# Reshaping an antibody interface on a DUF1330 protein

A proline sits in a short loop between two helices of our target, a bacterial DUF1330 domain-containing protein. The starting antibody Fv surrounded it with side chains from both variable domains and reached onto the neighbouring helices.

Target: MSAYIIADTHITNPQIYDEYKRQVAPLIAKFGGRFLVRGGHHELLEGSLPVQRLVVIEFPSMQVLKDWYHSPEYAPLLAMRQPAATDHLIAVEGC

Starting Fv: VH: EVKLQESGPGLVAPSQSLSITCTVSGFSDTYSSDNWVRQPPGKGLEWLGMIFESGTTFYNSALKSRLSISKDNSKSQVFLKMNSLQTDDTARYYCARMEYDGEVSYFAYWGQGTSVTVSS VL: DIELTQSPASLAVSLGQRATISCRASKSLSFFGITLLFWYQQKPGQPPKLLIYLASKRASGVPDRFWGSGSGTDFTLNIHPVEEEDAATYYCQHNLYTPYTFGAGTKLEIK

Predicted starting complex, target first:
């Protein structure tokens, strides 16, 4: 059962965030993850949802997603991302 | 607290396979991964590979073709299998638990290791 | 793979004096305020034990006479004053990416 990172990212330091994007992609792939949405165009169809940059990443399972997020190799990338953006992330199980 | 204990065959003939079991007891509520590290007599430490909670594995690239790491969560056991042993695989084999402290991961717990001698 | 080069391979130090152990990495281990370099102590017949994490932070229960420093590619472990119980082999180690390599070790002996 696949699992998903769904994130809304408000970039505050584009130069550092661009470096994060470059470095995190191989690590996500190493854990079998793949980007389904990576800052693609979005349109509000109804209601209020103040997103800026939407990211969706698919992983083989919730446990694999957690292995990546808590991995030793992700820790420095998290330290790079946090001062460069305001992020809201959730992990959600698929069907 | 967490305790790790390795058990293995002691003596193995060249070209045969090694199987070592790490039994984990105790509890920690931190995220962890289990690792295998070996130490030839009088020499330094060599990281062999790791297994995450999901069963995802990564290996030392120099040894990857000969290594397999697996786990049985119902028995709290982690397994190392190594094929095609040669005399230079003689070493003390450790299991080590890497724990995340909220900032970084490091080898927080080590077993006492089990000695493996490869000779005819 | 990241190589960690330790020097010296061994040293003998009188009680009360300073021991200085170097570790050089083939690639920078410092990254946005985090330095992924660790020091382990291994006494004969025992498994390794964490001494220093993140290059300079002491693990729980480690006395102040142990301290680490360095960034980028050059690191040191200092022991001052050296005590009898410090006779051991010391290893540097990194967690930047797999394989999580160790230095070859530095054996400390008490004169």
């Amino acid at each position: 059962m696949s699992a998903y990172i769904i994130a809304d990212t408000h970039i505050t330091n584009p130069q550092i965030y661009d470096e994060y994007k470059r470095q995190v992609a191989p690590l996500i792939a190493k854990f079998g993850g793949r980007f389904l949405v990576r800052g693609g165009h979005h349109e509000l169809l109804e209601g209020s949802l103040p997103v800026q940059r939407l990211v969706v990443i698919e992983f083989p399972s919730m446990q694999v997603l957690k292995d990546w997020y808590h991995s030793p190799e992700y820790a420095p990338l998290l330290a790079m991302r946090q001062p460069a953006a305001t992020d809201h992330l959730i992990a959600v199980e698929g069907c | 607290e967490v305790k790790l204990q390795e058990s293995g065959p002691g003596l193995v003939a060249p070209s045969q396979s090694l199987s070592i079991t790490c039994t984990v007891s105790g509890f920690s509520d931190t995220y962890s991964s289990d690792n295998w590290v070996r130490q030839p007599p009088g020499k330094g430490l060599e990281w062999l590979g790791m297994i995450f909670e999901s069963g995802t594995t990564f290996y030392n690239s120099a040894l990857k073709s000969r290594l397999s790491i697996s786990k049985d969560n119902s028995k709290s056991q982690v397994f190392l299998k190594m094929n095609s042993l040669q005399t230079d695989d003689t070493a003390r084999y450790y299991c080590a638990r890497m724990e995340y402290d909220g900032e970084v991961s490091y080898f927080a717990y080590w077993g006492q290791g089990t000695s493996v001698t490869v000779s005819s | 793979d990241i190589e960690l080069t330790q020097s010296p391979a061994s040293l003998a130090v009188s009680l009360g004096q300073r021991a200085t152990i170097s570790c050089r990495a083939s690639k920078s281990l410092s990254f946005f305020g985090i330095t992924l370099l660790f020091w382990y102590q291994q006494k004969p017949g025992q498994p390794p034990k964490l001494l220093i994490y993140l290059a300079s932070k002491r693990a729980s229960g480690v006395p102040d006479r142990f301290w680490g420093s360095g960034s980028g590619t050059d690191f040191t472990l200092n022991i001052h004053p050296v005590e009898e119980e410090d006779a051991a082999t010391y290893y540097c180690q990194h967690n930047l990416y797999t394989p999580y390599t160790f230095g070859a070790g530095t054996k400390l002996e008490i004169k």

Every structure and binding outcome here was computed, with nothing measured at the bench. Numbering runs sequentially along each chain, and each trial was compared with the working design, the best one up to that point.

## Trial 1: Heavy-chain 31, light-chain 96

Heavy-chain p.Tyr31Val with light-chain p.Leu96Thr came out behind in the prediction. The tyrosine had hydrogen-bonded to target Asp67 and leaned on His70, while the leucine only grazed target Glu73. Valine cannot make that bond, but the variant had no reliable placement to confirm a cause.

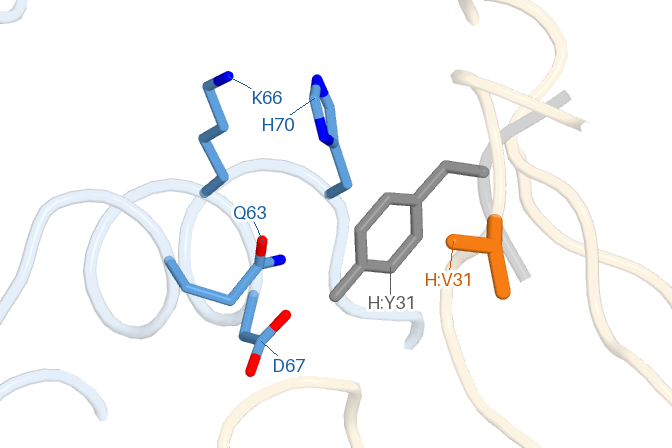
Heavy-chain p.Tyr31Val near target Asp67 and His70, with the old side chain gray, the new one orange and target residues blue. Only one of the repeated predictions is pictured each time, with dashes for its possible hydrogen bonds; only those that persist from model to model count as bonds in the text.

## Trial 2: Light-chain 32

With light-chain p.Phe32Tyr, computed binding went up sharply, and the mutation was kept. Both rings rested against target Ile16 and Met80, and the added hydroxyl showed no hydrogen bond to the target. Heavy-chain Tyr31 even lost its bond to target Asp67, so the contacts leave this gain unexplained.

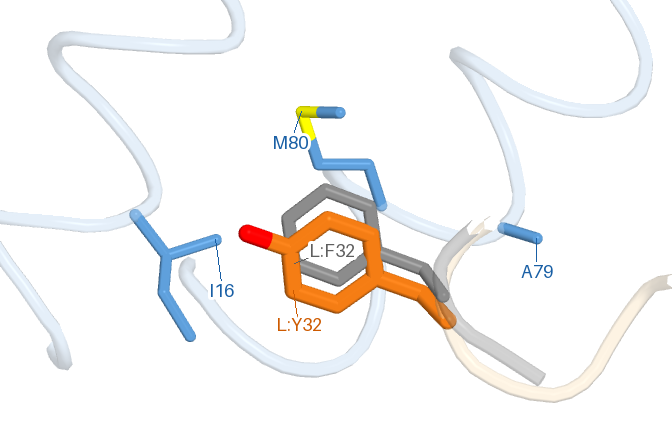
Light-chain p.Phe32Tyr beside target Ile16, Ala79 and Met80.

## Trial 3: Heavy-chain 31 and 100

Heavy-chain p.Tyr31Glu and p.Tyr100His improved the modelled interface, and both joined the working design. The glutamate formed a salt bridge with target Lys66 and a hydrogen bond to Gln63, perhaps offsetting repulsion from nearby Asp67. The histidine kept its predecessor's contact with target His70 and added Pro72. Either mutation could have been responsible.

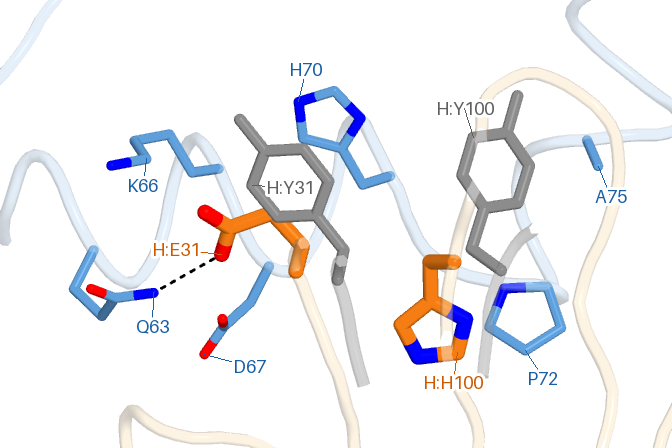
Heavy-chain p.Tyr31Glu and p.Tyr100His with target Gln63, Lys66, His70 and Pro72.

## Trial 4: Heavy-chain 53 and 105

Heavy-chain p.Glu53Asp plus p.Ser105Glu made the Fv far less likely to bind, by the model. Heavy-chain Glu53 had touched target Gln63, and the serine had lain against target Pro72. No dependable complex emerged, possibly because a larger, charged side chain fits poorly beside the proline.

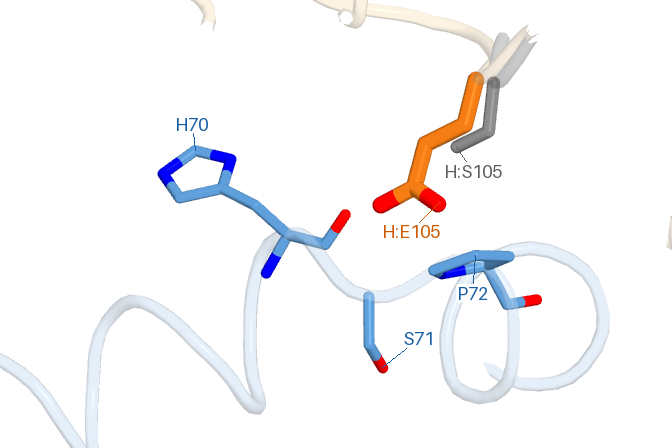
Heavy-chain p.Ser105Glu, overlaid on the earlier pose, near target His70, Ser71 and Pro72.

## Trial 5: Heavy-chain 56, light-chain 100

Computed binding fell steeply with heavy-chain p.Thr56Val and light-chain p.Tyr100Asn. Valine preserved the threonine's contact with target Phe31. The shorter asparagine lost both the tyrosine's packing against target Pro72 and its hydrogen bond to Glu73, making it the likelier culprit.

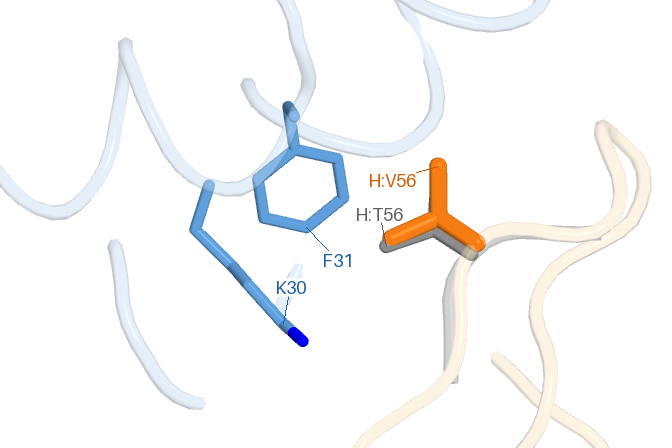
Heavy-chain p.Thr56Val beside target Lys30 and Phe31.

## Trial 6: Heavy-chain 103

Heavy-chain p.Glu103Ile left predicted binding essentially unchanged and was not adopted. Glutamate had skimmed target Ala75 and Gln82, and isoleucine merely brushed Ala75 and Leu78. Apparently neither engaged enough for its chemistry to matter.

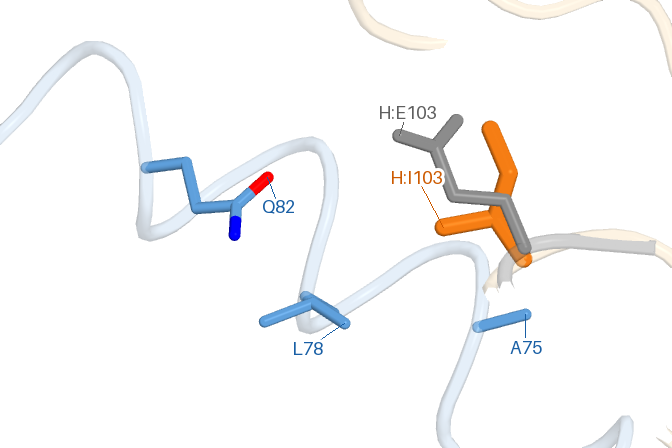
Heavy-chain p.Glu103Ile near target Ala75, Leu78 and Gln82.

## Trial 7: Heavy-chain 31, light-chain 98

Heavy-chain p.Glu31Asp with light-chain p.Thr98Arg was expected to reduce affinity greatly. Aspartate, one carbon shorter, hydrogen-bonded to target His70 but gave up Lys66 and Gln63. Arginine gained a salt bridge to target Glu73, yet contacts elsewhere disappeared, including heavy-chain Thr57's backbone bond to target Lys30. A new charge pair did not guarantee a net gain.

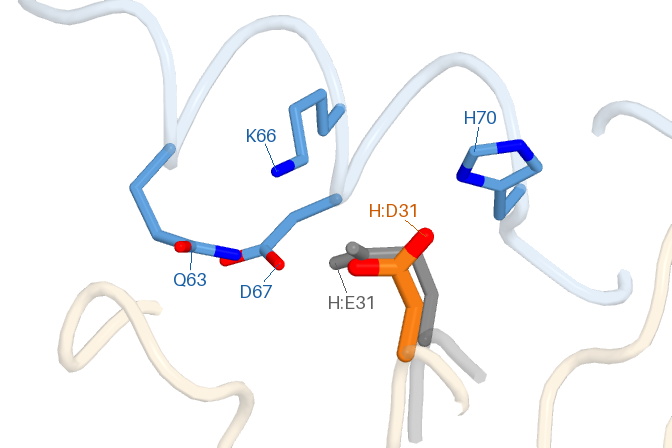
Heavy-chain p.Glu31Asp among target Gln63, Lys66, Asp67 and His70.

## Trial 8: Heavy-chain 103, light-chain 100

The modelled interface deteriorated under heavy-chain p.Glu103Tyr and light-chain p.Tyr100Ala. The new tyrosine settled against target Ala75, Leu78 and Ala79 and hydrogen-bonded to Gln82. The alanine, however, let go of target Pro72 and Glu73. Losses at the central loop probably outweighed gains at the edge.

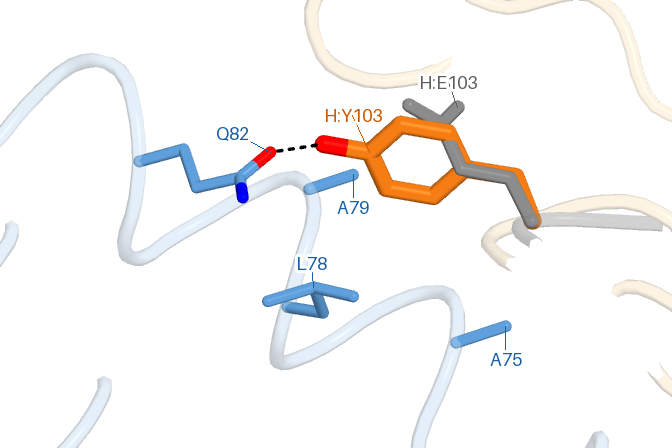
Heavy-chain p.Glu103Tyr with target Ala75, Leu78, Ala79 and Gln82.

## Trial 9: Heavy-chain 52 and 56

Heavy-chain p.Phe52Leu and p.Thr56Phe finished far behind in the prediction. The original phenylalanine had nestled among target Phe31, Asp67, Ser71 and Pro72, with the threonine also touching Phe31. The variant could not be placed with confidence. Removing one ring may have left a gap, or adding the other may have caused crowding.

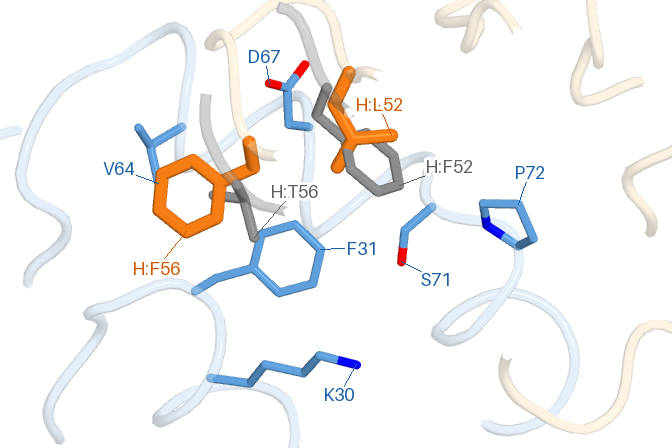
Heavy-chain p.Phe52Leu and p.Thr56Phe near target Phe31, Asp67 and Pro72.

## Trial 10: Heavy-chain 31, light-chain 34

Pairing heavy-chain p.Glu31Ala with light-chain p.Ile34Leu sent computed binding down sharply. Alanine retained none of the glutamate's contacts, including the salt bridge to target Lys66, and heavy-chain His100 slipped off target Pro72. Leucine kept target Ala79 and added Ala75, seemingly too little to compensate.

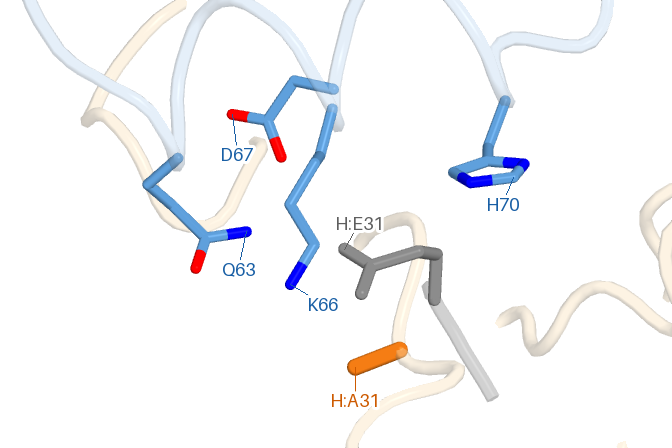
Heavy-chain p.Glu31Ala near target Gln63, Lys66 and His70.

## Trial 11: Light-chain 32

The reversion light-chain p.Tyr32Phe was much less likely to bind, by the model. Phenylalanine still touched target Ile16, Ala79 and Met80, and only heavy-chain Ser54's contact with target Gln63 vanished. This echoed the preference for the hydroxyl in trial 2, again without a clear structural reason.

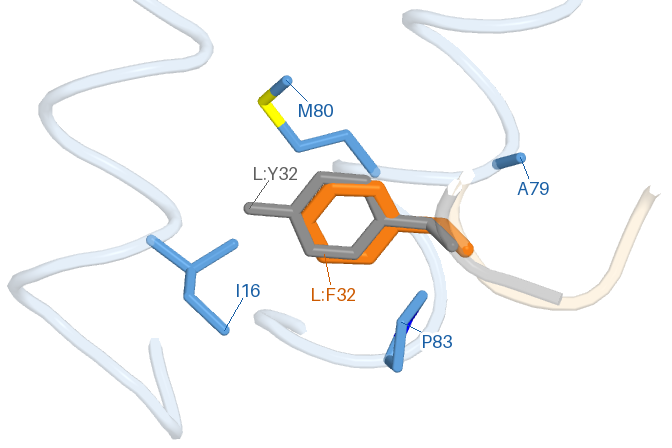
Light-chain p.Tyr32Phe with target Ile16, Ala79, Met80 and Pro83.

## Trial 12: Heavy-chain 100, light-chain 32

Together, heavy-chain p.His100Tyr and light-chain p.Tyr32Phe made the modelled interface deteriorate badly. The restored tyrosine held target His70 but missed Pro72, while the phenylalanine kept the same neighbours. Given trial 11, the light-chain mutation alone could account for the drop.

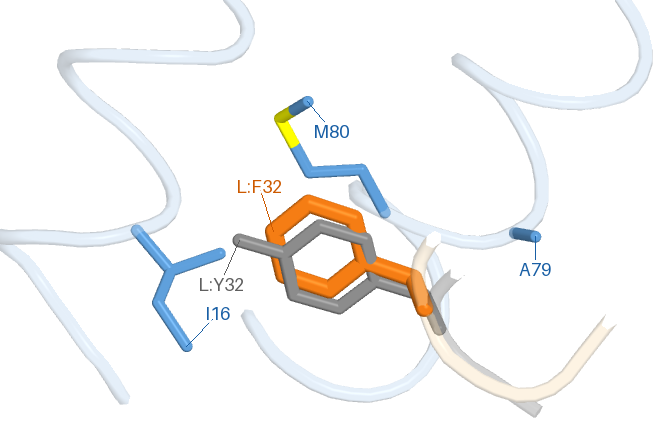
Light-chain p.Tyr32Phe beside target Ile16, Ala79 and Met80.

## Trial 13: Heavy-chain 58, light-chain 32

A large loss of affinity was predicted for heavy-chain p.Phe58Lys with light-chain p.Tyr32Arg. No trustworthy arrangement was found, so only the old contacts offer clues. Lysine would bring positive charge toward target Lys30, where the phenylalanine had packed, and arginine would face the target's nonpolar Ile16, Ala79 and Met80.

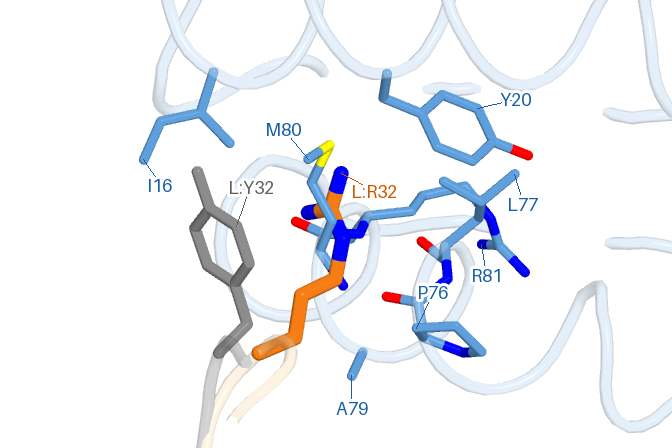
Light-chain p.Tyr32Arg, overlaid on the earlier pose, near target Ile16, Ala79 and Met80.

## Trial 14: Heavy-chain 52

Heavy-chain p.Phe52Val came out far behind in the prediction. This mutation alone was enough to leave the Fv without a convincing position on the target. A small, branched side chain presumably cannot span target Phe31, Asp67, Ser71 and Pro72 as the ring did, a reading that also fits the leucine in trial 9.

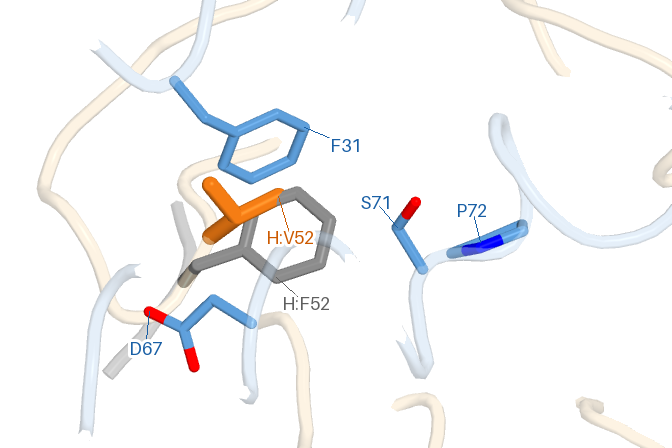
Heavy-chain p.Phe52Val, overlaid on the earlier pose, among target Phe31, Asp67, Ser71 and Pro72.

## Trial 15: Heavy-chain 53, light-chain 36

Heavy-chain p.Glu53Met and light-chain p.Leu36Phe were expected to enhance affinity, and both were carried forward. Methionine kept the contact with target Gln63 while removing a negative charge in the vicinity of Asp67. Phenylalanine covered target Pro76, as leucine had, and extended to Ala75. Either could have helped.

Elsewhere, heavy-chain Ser32 gained a hydrogen bond to the backbone of target His70, and heavy-chain Met50 reached target Pro72. Heavy-chain Glu31 lost its links to target Lys66 and Gln63, suggesting that they were dispensable in this setting.

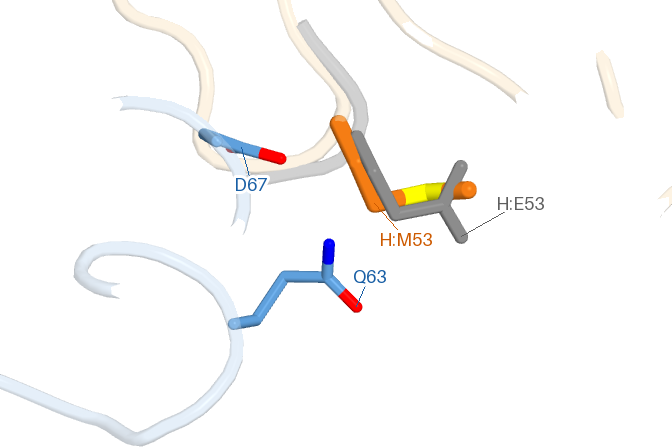
Heavy-chain p.Glu53Met beside target Gln63 and Asp67.

## Trial 16: Light-chain 32 and 100

Computed binding plunged with light-chain p.Tyr32Ser and p.Tyr100Phe. The Fv adopted a different pose, in which serine left the nonpolar patch around target Met80 and hydrogen-bonded to target His10. The phenylalanine had no stable hold on target Pro72 or Glu73. The rearrangement cannot be pinned on either mutation alone.

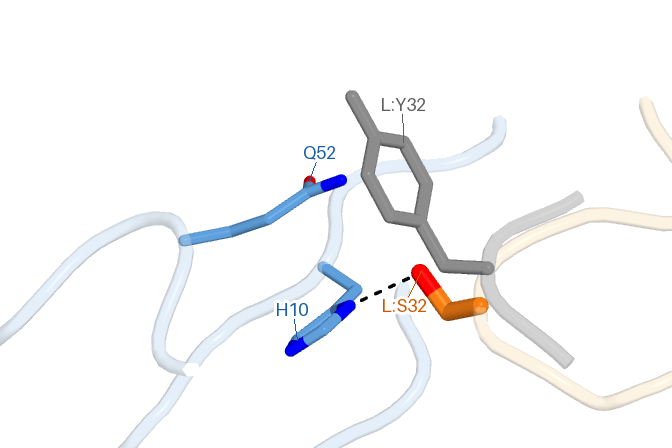
Light-chain p.Tyr32Ser near target His10 and Gln52, with the old binder overlaid on the new pose.

## Trial 17: Heavy-chain 32

Heavy-chain p.Ser32Asn came out about level in the prediction, so the working design stood. Asparagine lost the serine's hydrogen bond to the backbone of target His70 and only grazed His70 and Ser71. That bond apparently contributed little.

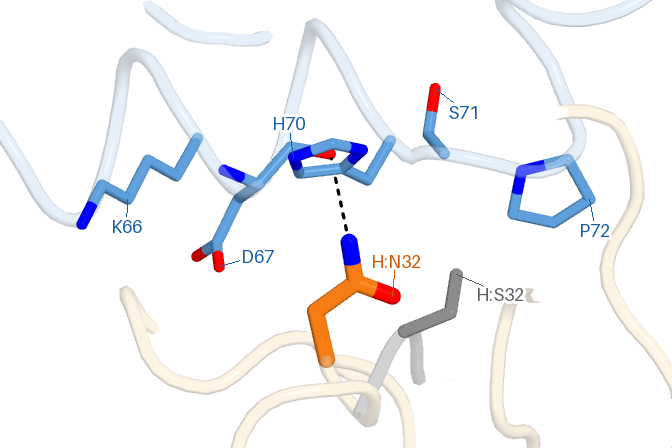
Heavy-chain p.Ser32Asn near target His70 and Ser71.

## What this target wants from a binder

The best design came from trial 15 and stood far ahead of the start in predicted binding, with a confidently modelled interface. It carried heavy-chain p.Tyr31Glu, p.Glu53Met and p.Tyr100His, plus light-chain p.Phe32Tyr and p.Leu36Phe.

Final Fv: VH: EVKLQESGPGLVAPSQSLSITCTVSGFSDTESSDNWVRQPPGKGLEWLGMIFMSGTTFYNSALKSRLSISKDNSKSQVFLKMNSLQTDDTARYYCARMEHDGEVSYFAYWGQGTSVTVSS VL: DIELTQSPASLAVSLGQRATISCRASKSLSFYGITFLFWYQQKPGQPPKLLIYLASKRASGVPDRFWGSGSGTDFTLNIHPVEEEDAATYYCQHNLYTPYTFGAGTKLEIK

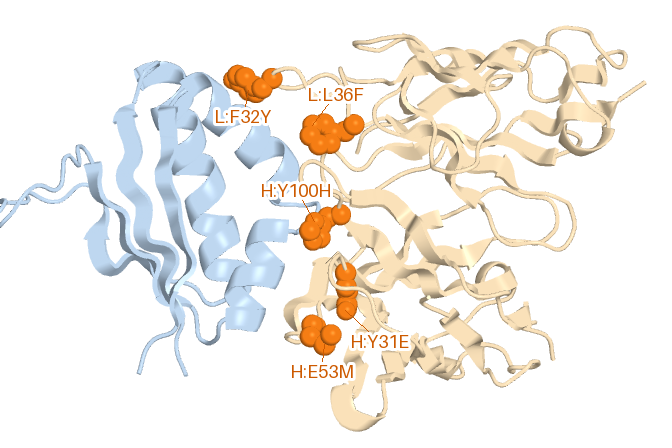
The final complex, with the target pale blue, the binder pale orange and side chains that differ from the start as orange spheres.

The predictions favor aromatic rings around target Pro72: phenylalanine at heavy-chain 52 and probably tyrosine at light-chain 100, which also hydrogen-bonded to target Glu73. On the nonpolar patch around target Ile16 and Met80, they strongly favor tyrosine at light-chain 32, even over phenylalanine.

Paired mutations give softer support to glutamate, methionine, phenylalanine and histidine at heavy-chain 31, 53, 58 and 100, respectively, and to phenylalanine at light-chain 36. Heavy-chain Ser54, never varied, supplied hydrogen bonds to target Asp67.

The modelled results argue against shrinking the central rings, putting charges in place of aromatic packing, or trading contacts at the target's proline loop for new ones at the rim.